User: The target is a carrier domain-containing protein from Bacteroidota.

Target sequence: MCEKIILQRISDLSDTIVSDIKIDYSFEDDLKFDNLDLAELFMDLEAKLKITMDYNMLYEIKTVGDLILYIKKIN

Starting minibinder: SRFRRMLERLERRARSLPRIDDRLRYYLDIFREDLSLIESGKLSPEEEREIESKMEILFDALMEYIERLLRKSGGGGEEEEEEEEERRRRRR

The predicted pose of the binder on its target:
Amino acid sequence: MCEKIILQRISDLSDTIVSDIKIDYSFEDDLKFDNLDLAELFMDLEAKLKITMDYNMLYEIKTVGDLILYIKKIN
Amino acid sequence: SRFRRMLERLERRARSLPRIDDRLRYYLDIFREDLSLIESGKLSPEEEREIESKMEILFDALMEYIERLLRKSGGGGEEEEEEEEERRRRRR
Repeated sequence: MCEKIILQRISDLSDTIVSDIKIDYSFEDDLKFDNLDLAELFMDLEAKLKITMDYNMLYEIKTVGDLILYIKKIN
Repeated sequence: SRFRRMLERLERRARSLPRIDDRLRYYLDIFREDLSLIESGKLSPEEEREIESKMEILFDALMEYIERLLRKSGGGGEEEEEEEEERRRRRR
């Protein structure tokens, strides 16, 4: 459930359609996110999923899989 | 407060830009909203820490963004600006 929402939000903030987003994709290298893009993604997911995210994790989360695992842990 | 001073620094640096784009304006407003929440005195210590952490990250991200824009407007390294513009051509 939340995985699909996460992938859709990543797709909405990138030029990559959901079906092309792989779990090992790097936000910086594959999806071309800068830090403001990541902060926007965090805020968007907080609103959609009704969770509070630790913004220090922005520096720790490198791949789509990292983000999914983090959200599953705190959701 | 430290976060009030951070906002003042963001605003001062942004004044050197020829214009404030919609993206920058939007996130500066989020920073201002978070600052208002902290200054309200209505937050628990845990909520305050969470918002303060977010503001630290937003400050760093916004300063980086503003500095990239300033390099572009000031005629700095054109190659670096092209790479950053290429990254920003991604859709929202």

All structures and binding effects discussed here are computed, and none is measured. What does K54Y, in the binder's third helix, do?

Expert: It is predicted to weaken binding sharply. K54 lies against the target's M43 and Y55, and with tyrosine there the binder has no reliable placement on the target. A rigid ring may not fit where the slim, flexible lysine does. The starting design remains the baseline.

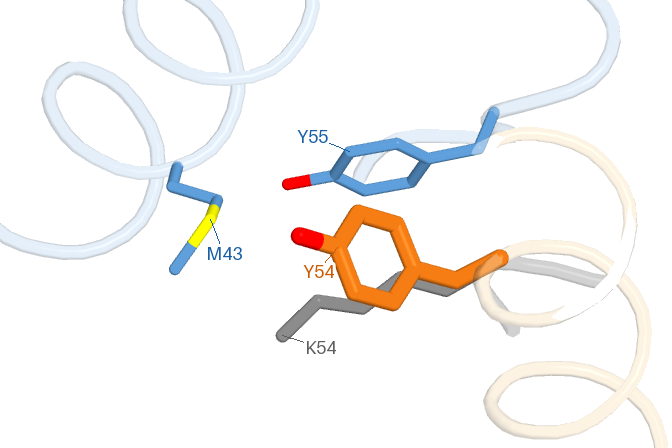
K54Y beside the target's M43 and Y55, with the old side chain in gray, the new one in orange and target residues in blue. In every panel, a dashed line is a polar contact in that particular model; the text follows the consensus of the predictions, so the two can differ.

User: What about Y65R+R88I?

Expert: Computed binding goes up by a large margin, and this variant becomes the baseline. Y65 rests on the target's L36, while R65 keeps that contact and adds salt bridges to the target's D34 and D37. The binder also shifts: its R23 trades a salt bridge with D34 for one with E40 and leaves L36, and its E50 loses its packing against the target's T52.

Position 88, in the fourth helix, has no lasting target contact before or after. A positive charge beside the aspartates is therefore the likelier cause, though the mutations are not tested separately.

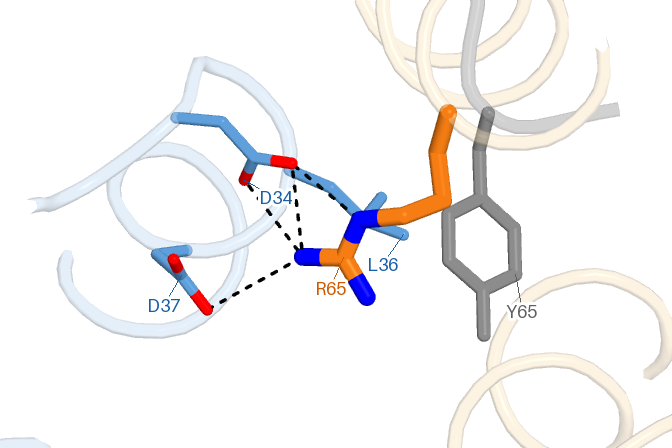
Y65R with the target's D34, L36 and D37.

User: How does E64S+R65N fare in the third helix?

Expert: The predicted effect is strongly negative, so the baseline stands. E64 hydrogen-bonds to the target's N35, and R65 engages D34, L36 and D37. With both replaced, no dependable bound arrangement emerges. Serine and asparagine are shorter and uncharged, so they probably cannot sustain those interactions, but the loss cannot be assigned to either one.

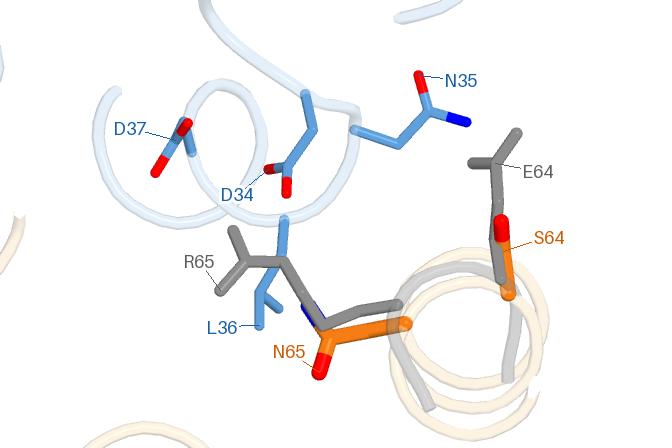
E64S+R65N with the target's D34, N35, L36 and D37.

User: And I57V, in the same helix?

Expert: It outperforms the baseline in silico and is carried forward. Valine sits against the target's Y55, L58 and Y59, just as isoleucine does, so the contacts do not explain the gain. One possibility is that a side chain shorter by one carbon fits this hydrophobic patch more comfortably.

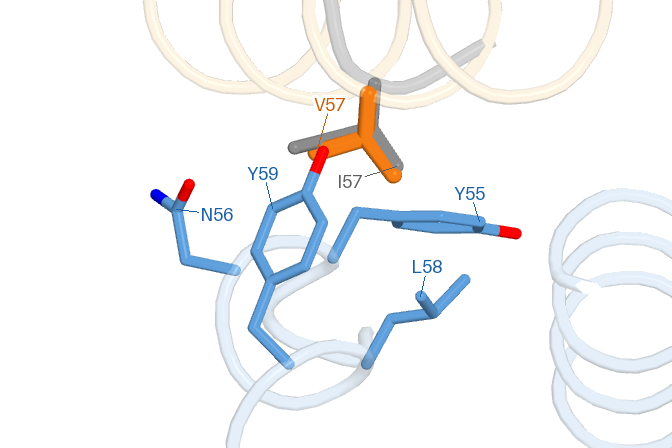
I57V among the target's Y55, N56, L58 and Y59.

User: What happens with S53N, a turn earlier?

Expert: Computed binding is essentially unchanged, and S53 stays. The serine hydrogen-bonds to the target's N56, whereas asparagine only grazes Y55 and N56. That hydrogen bond appears to be dispensable, perhaps because water can satisfy these polar groups about as well.

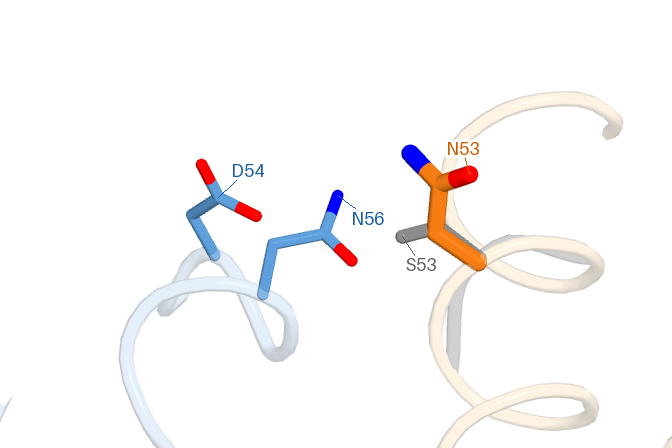
S53N near the target's D54 and N56.

User: What is the result of R23E+K54E, spanning the second and third helices?

Expert: This pair is predicted to weaken binding severely and is dropped. In the baseline, R23 forms salt bridges with the target's D37 and E40, and K54 leans on M43 and Y55. The variant has no credible docked position. Reversing both charges against an acidic surface plausibly causes repulsion, especially at position 23, although each mutation's share is unknown.

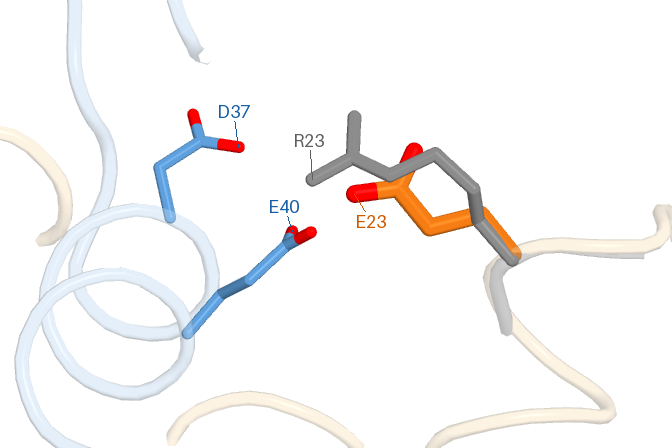
R23E near the target's D37 and E40, with the variant overlaid on the baseline's pose.

User: What does A61V do, in the middle of the third helix?

Expert: Computed binding goes down steeply, so alanine is retained. Both residues touch the target's N35 and L36, and in the variant the binder's V57 also meets N56. No contact disappears to account for the drop. The helix may lie so close to the target here that a branched side chain crowds it.

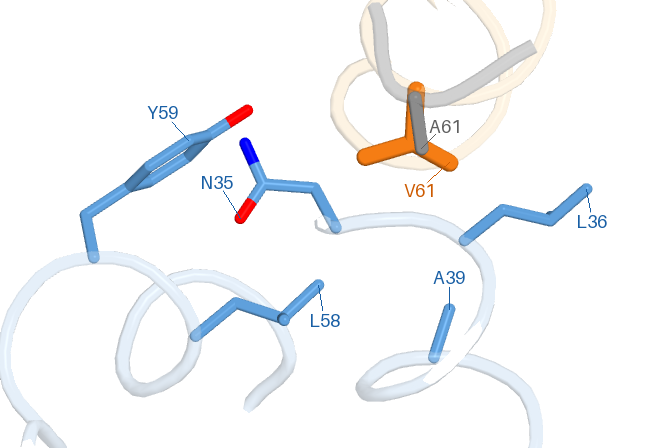
A61V with the target's N35, L36, A39, L58 and Y59.

User: How does K54R compare?

Expert: It underperforms in silico and is not kept. Arginine still lies against the target's Y55 but loses lysine's contact with M43. A new salt bridge elsewhere, between the binder's R91 and the target's D37, does not make up the difference. Since the charge is preserved, this result and K54Y together suggest that lysine's narrow shape matters.

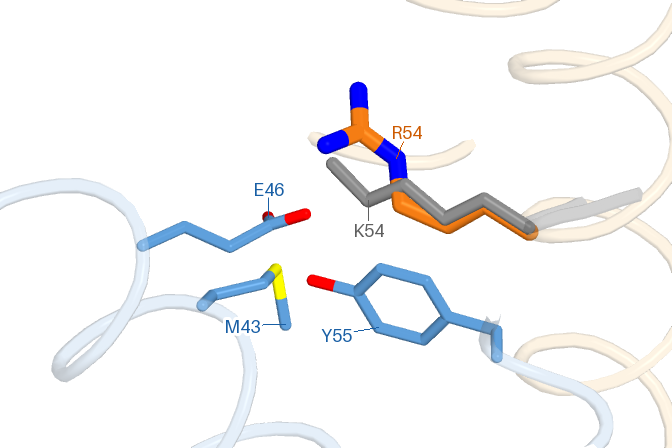
K54R beside the target's M43, E46 and Y55.

User: And R65D?

Expert: The predicted effect is negative and large, leaving R65 in place. Aspartate still touches the target's L36, but the salt bridges to D34 and D37 vanish, and its negative charge now sits close to D34. The binder's R68 also loses its bridge to D34, while its R23 moves from E40 back to D34 and L36. This single mutation points to charge as important at position 65, though it mixes lost attraction with added repulsion.

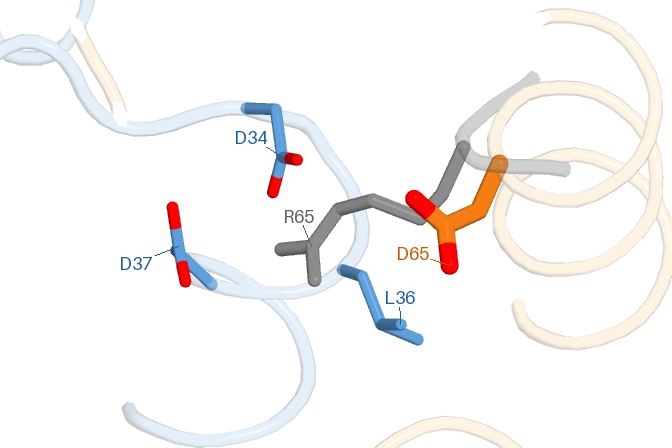
R65D facing the target's D34, L36 and D37.

User: What about L62V, also in the third helix?

Expert: It is predicted to weaken binding, and the baseline keeps leucine. Either residue contacts the target's L36, so the cause is not evident from the contacts. Valine's shorter reach may cover L36 less fully, and its branching near the backbone is generally less favorable in a helix.

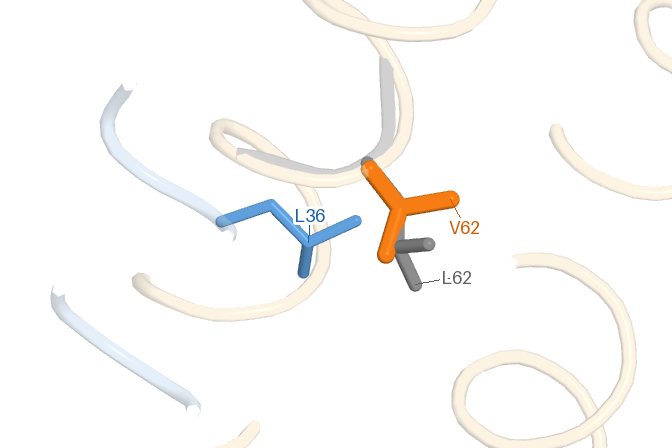
L62V next to the target's L36.

User: How does I30K turn out, in the second helix?

Expert: Computed binding goes down, so I30 stays. Isoleucine nestles against the target's M43, which lysine hardly reaches. Methionine offers a nonpolar surface, and a side chain whose charged tip prefers water is probably a poorer partner for it here.

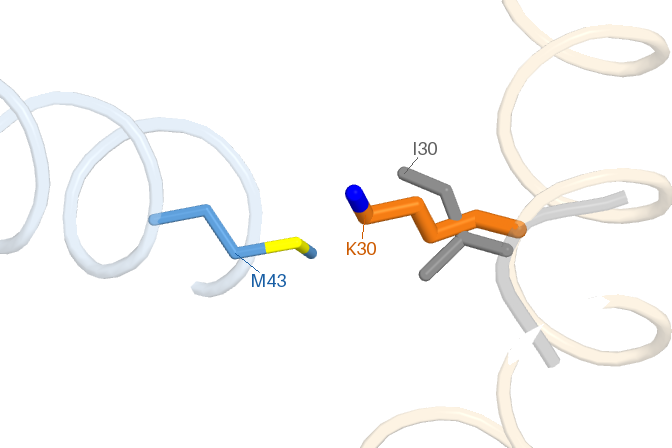
I30K next to the target's M43.

User: What does Y27A do, in that same helix?

Expert: The predicted effect is positive, and this variant is the new baseline. Tyrosine lies across the target's L36, E40 and M43 and hydrogen-bonds to E40, while alanine keeps only the L36 contact. The contacts alone cannot explain an improvement. Removing the ring might relieve crowding or leave E40 better exposed to water, and the result shows that more contact does not always mean better predicted binding.

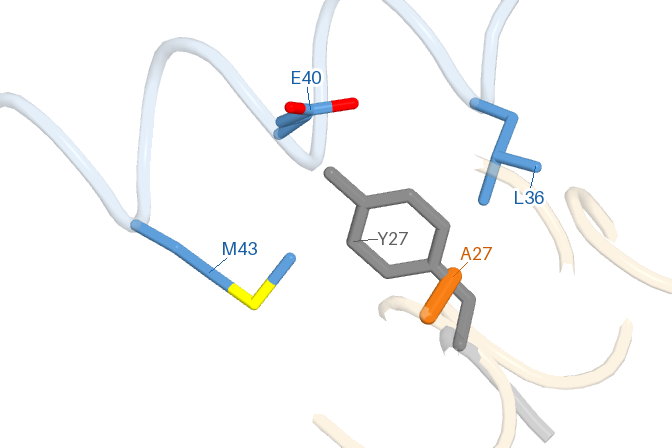
Y27A with the target's L36, E40 and M43.

User: And R23H?

Expert: Computed binding holds about level, and R23 is retained. Arginine's salt bridges to the target's D37 and E40 give way to a histidine that rests on E40 and hydrogen-bonds to it. Histidine is mostly uncharged at neutral pH, so a polar partner for E40 seems sufficient here without a full positive charge.

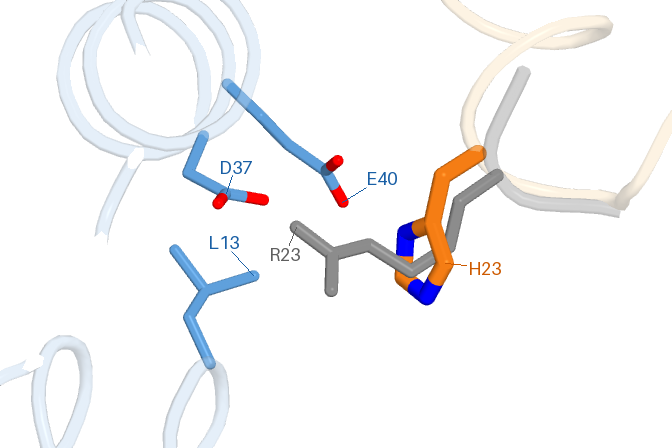
R23H near the target's L13, D37 and E40.

User: What comes of L58V+R65M, both in the binder's third helix?

Expert: The variant underperforms badly in silico and is set aside. The binder's L58 only brushes the target's L36, A39 and M43, whereas V58 makes firmer contact with M43. M65 stays on L36 but cannot form salt bridges with D34 and D37. The binder's R23 also switches from E40 to D34, and its A27 leaves L36. Losing the charge at 65 is a plausible cause, in line with R65D, but L58V may contribute too.

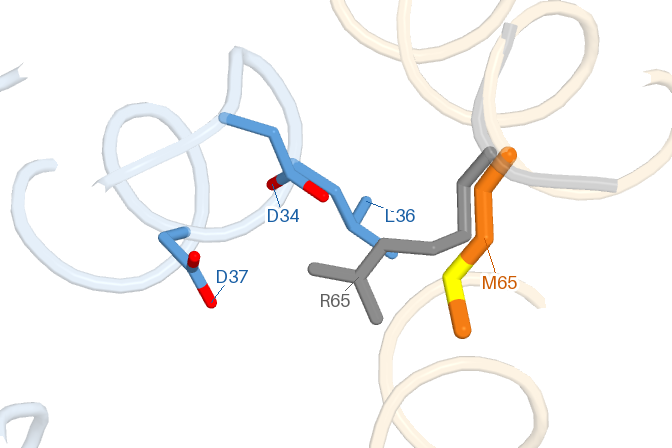
R65M with the target's D34, L36 and D37.

User: What about Y26M, in the second helix?

Expert: The predicted effect is neutral, and the baseline is unchanged. Neither tyrosine nor methionine makes persistent contact with the target from this position, which probably explains why the swap matters so little.

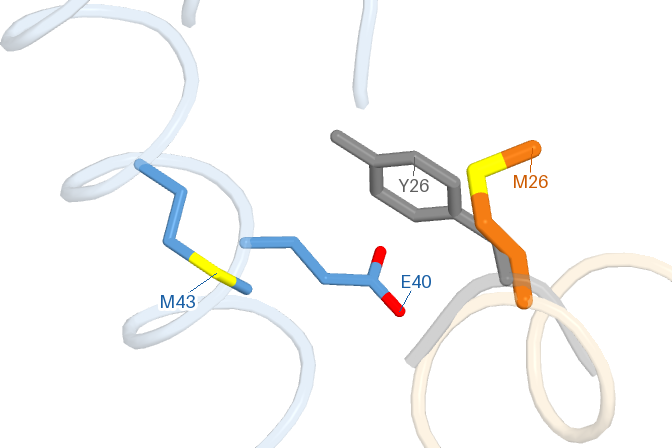
Y26M shown with the target's E40 and M43.

User: How does R23K+E50Q do?

Expert: It performs on a par with the baseline in silico and is not adopted. K23 preserves the salt bridges to the target's D37 and E40 and also lies against both residues. Position 50, in the third helix, only skims the target's T52 as either glutamate or glutamine. Both mutations appear to be tolerated because they leave the interactions much as they are.

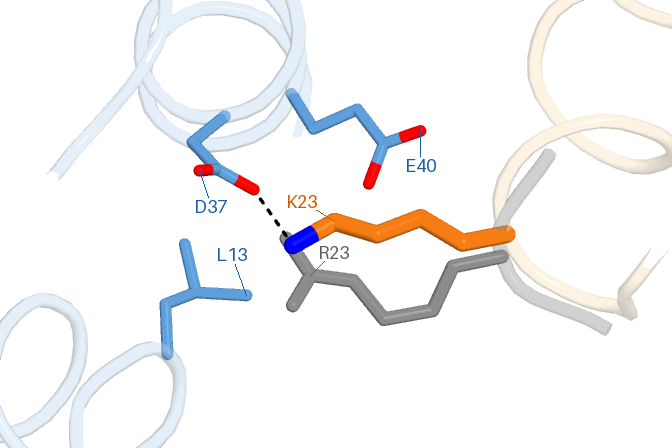
R23K near the target's L13, D37 and E40.

User: And K54Y+A61L?

Expert: Computed binding goes down drastically, so neither mutation is kept. The baseline has K54 against the target's M43 and Y55 and A61 against N35 and L36, but this variant yields no trustworthy complex. K54Y alone has the same effect on the starting design, so leucine's role is unclear, although A61V suggests there is little room for it.

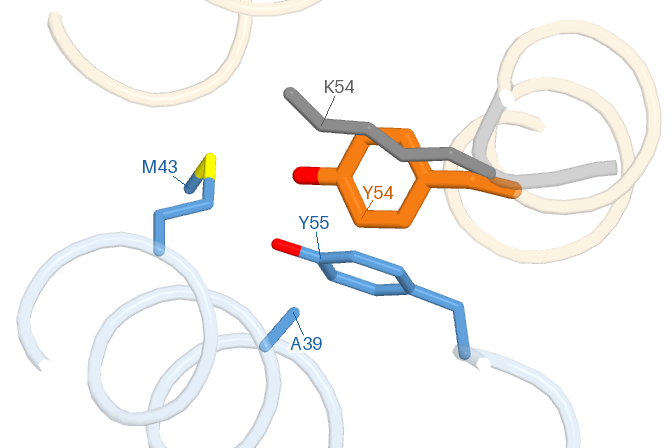
K54Y near the target's A39, M43 and Y55, with the variant superimposed on the baseline's pose.

User: What happens with A61F+L62Y?

Expert: It is predicted to weaken binding greatly, and the baseline holds. F61 keeps alanine's contact with the target's N35 but exchanges L36 for the target's L58 and Y59. Y62 touches L36, as leucine does. The binder shifts, so that its A27 and R65 come off L36, and its S53 loses the hydrogen bond to N56, which V57 now touches. The added bulk probably pushes the helix out of position, though neither ring can be singled out.

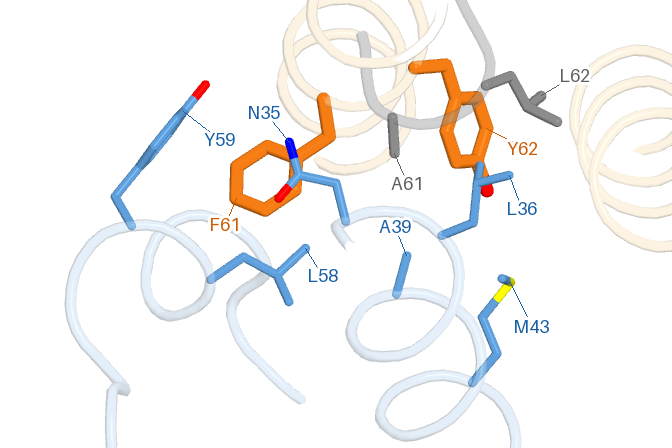
A61F+L62Y with the target's N35, L36, A39, M43, L58 and Y59.

User: Which design comes out best overall?

Expert: It is the one carrying Y27A+I57V+Y65R+R88I. Its predicted binding is far better than that of the starting design, and its interface is modelled with confidence.

Final sequence: SRFRRMLERLERRARSLPRIDDRLRYALDIFREDLSLIESGKLSPEEEREIESKMEVLFDALMERIERLLRKSGGGGEEEEEEEEERIRRRR

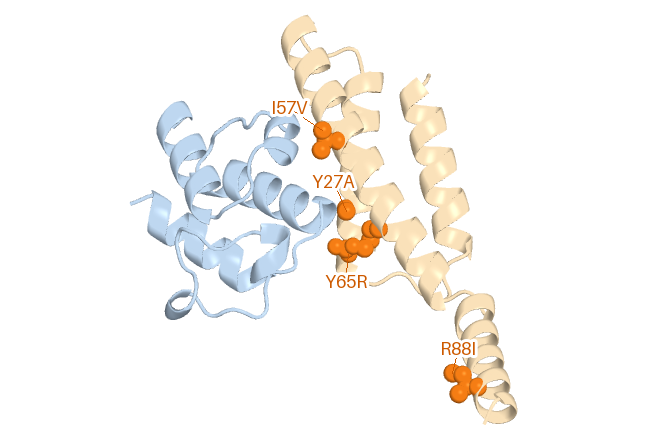
The final complex, with the target in pale blue, the binder in pale orange and the side chains that differ from the start as orange spheres.

User: So what does this target want from a binder?

Expert: The predictions favor positive charge facing the target's acidic D34, D37 and E40, beside a snug nonpolar fit, all supplied by the binder's second and third helices. Arginine is preferred at binder position 65, where it pairs with D34 and D37 while resting on L36, and R68 also pairs with D34. Position 23 is more forgiving, with arginine, histidine or, in a double mutant, lysine serving about equally.

Around the target's L36, the predictions favor alanine at binder positions 27 and 61 and leucine at 62. Valine at 57 suits the target's Y55, L58 and Y59, isoleucine at 30 suits M43, and lysine at 54 fits against M43 and Y55. The binder's E64 hydrogen-bonds to N35 but is never changed alone, while positions 26, 50 and 53 tolerate the mutations tried.

The changes to avoid, as modelled, are negative charge facing the acidic patch, loss of the arginine at 65, bulkier side chains at 54 or 61, valine at 62 and lysine at 30.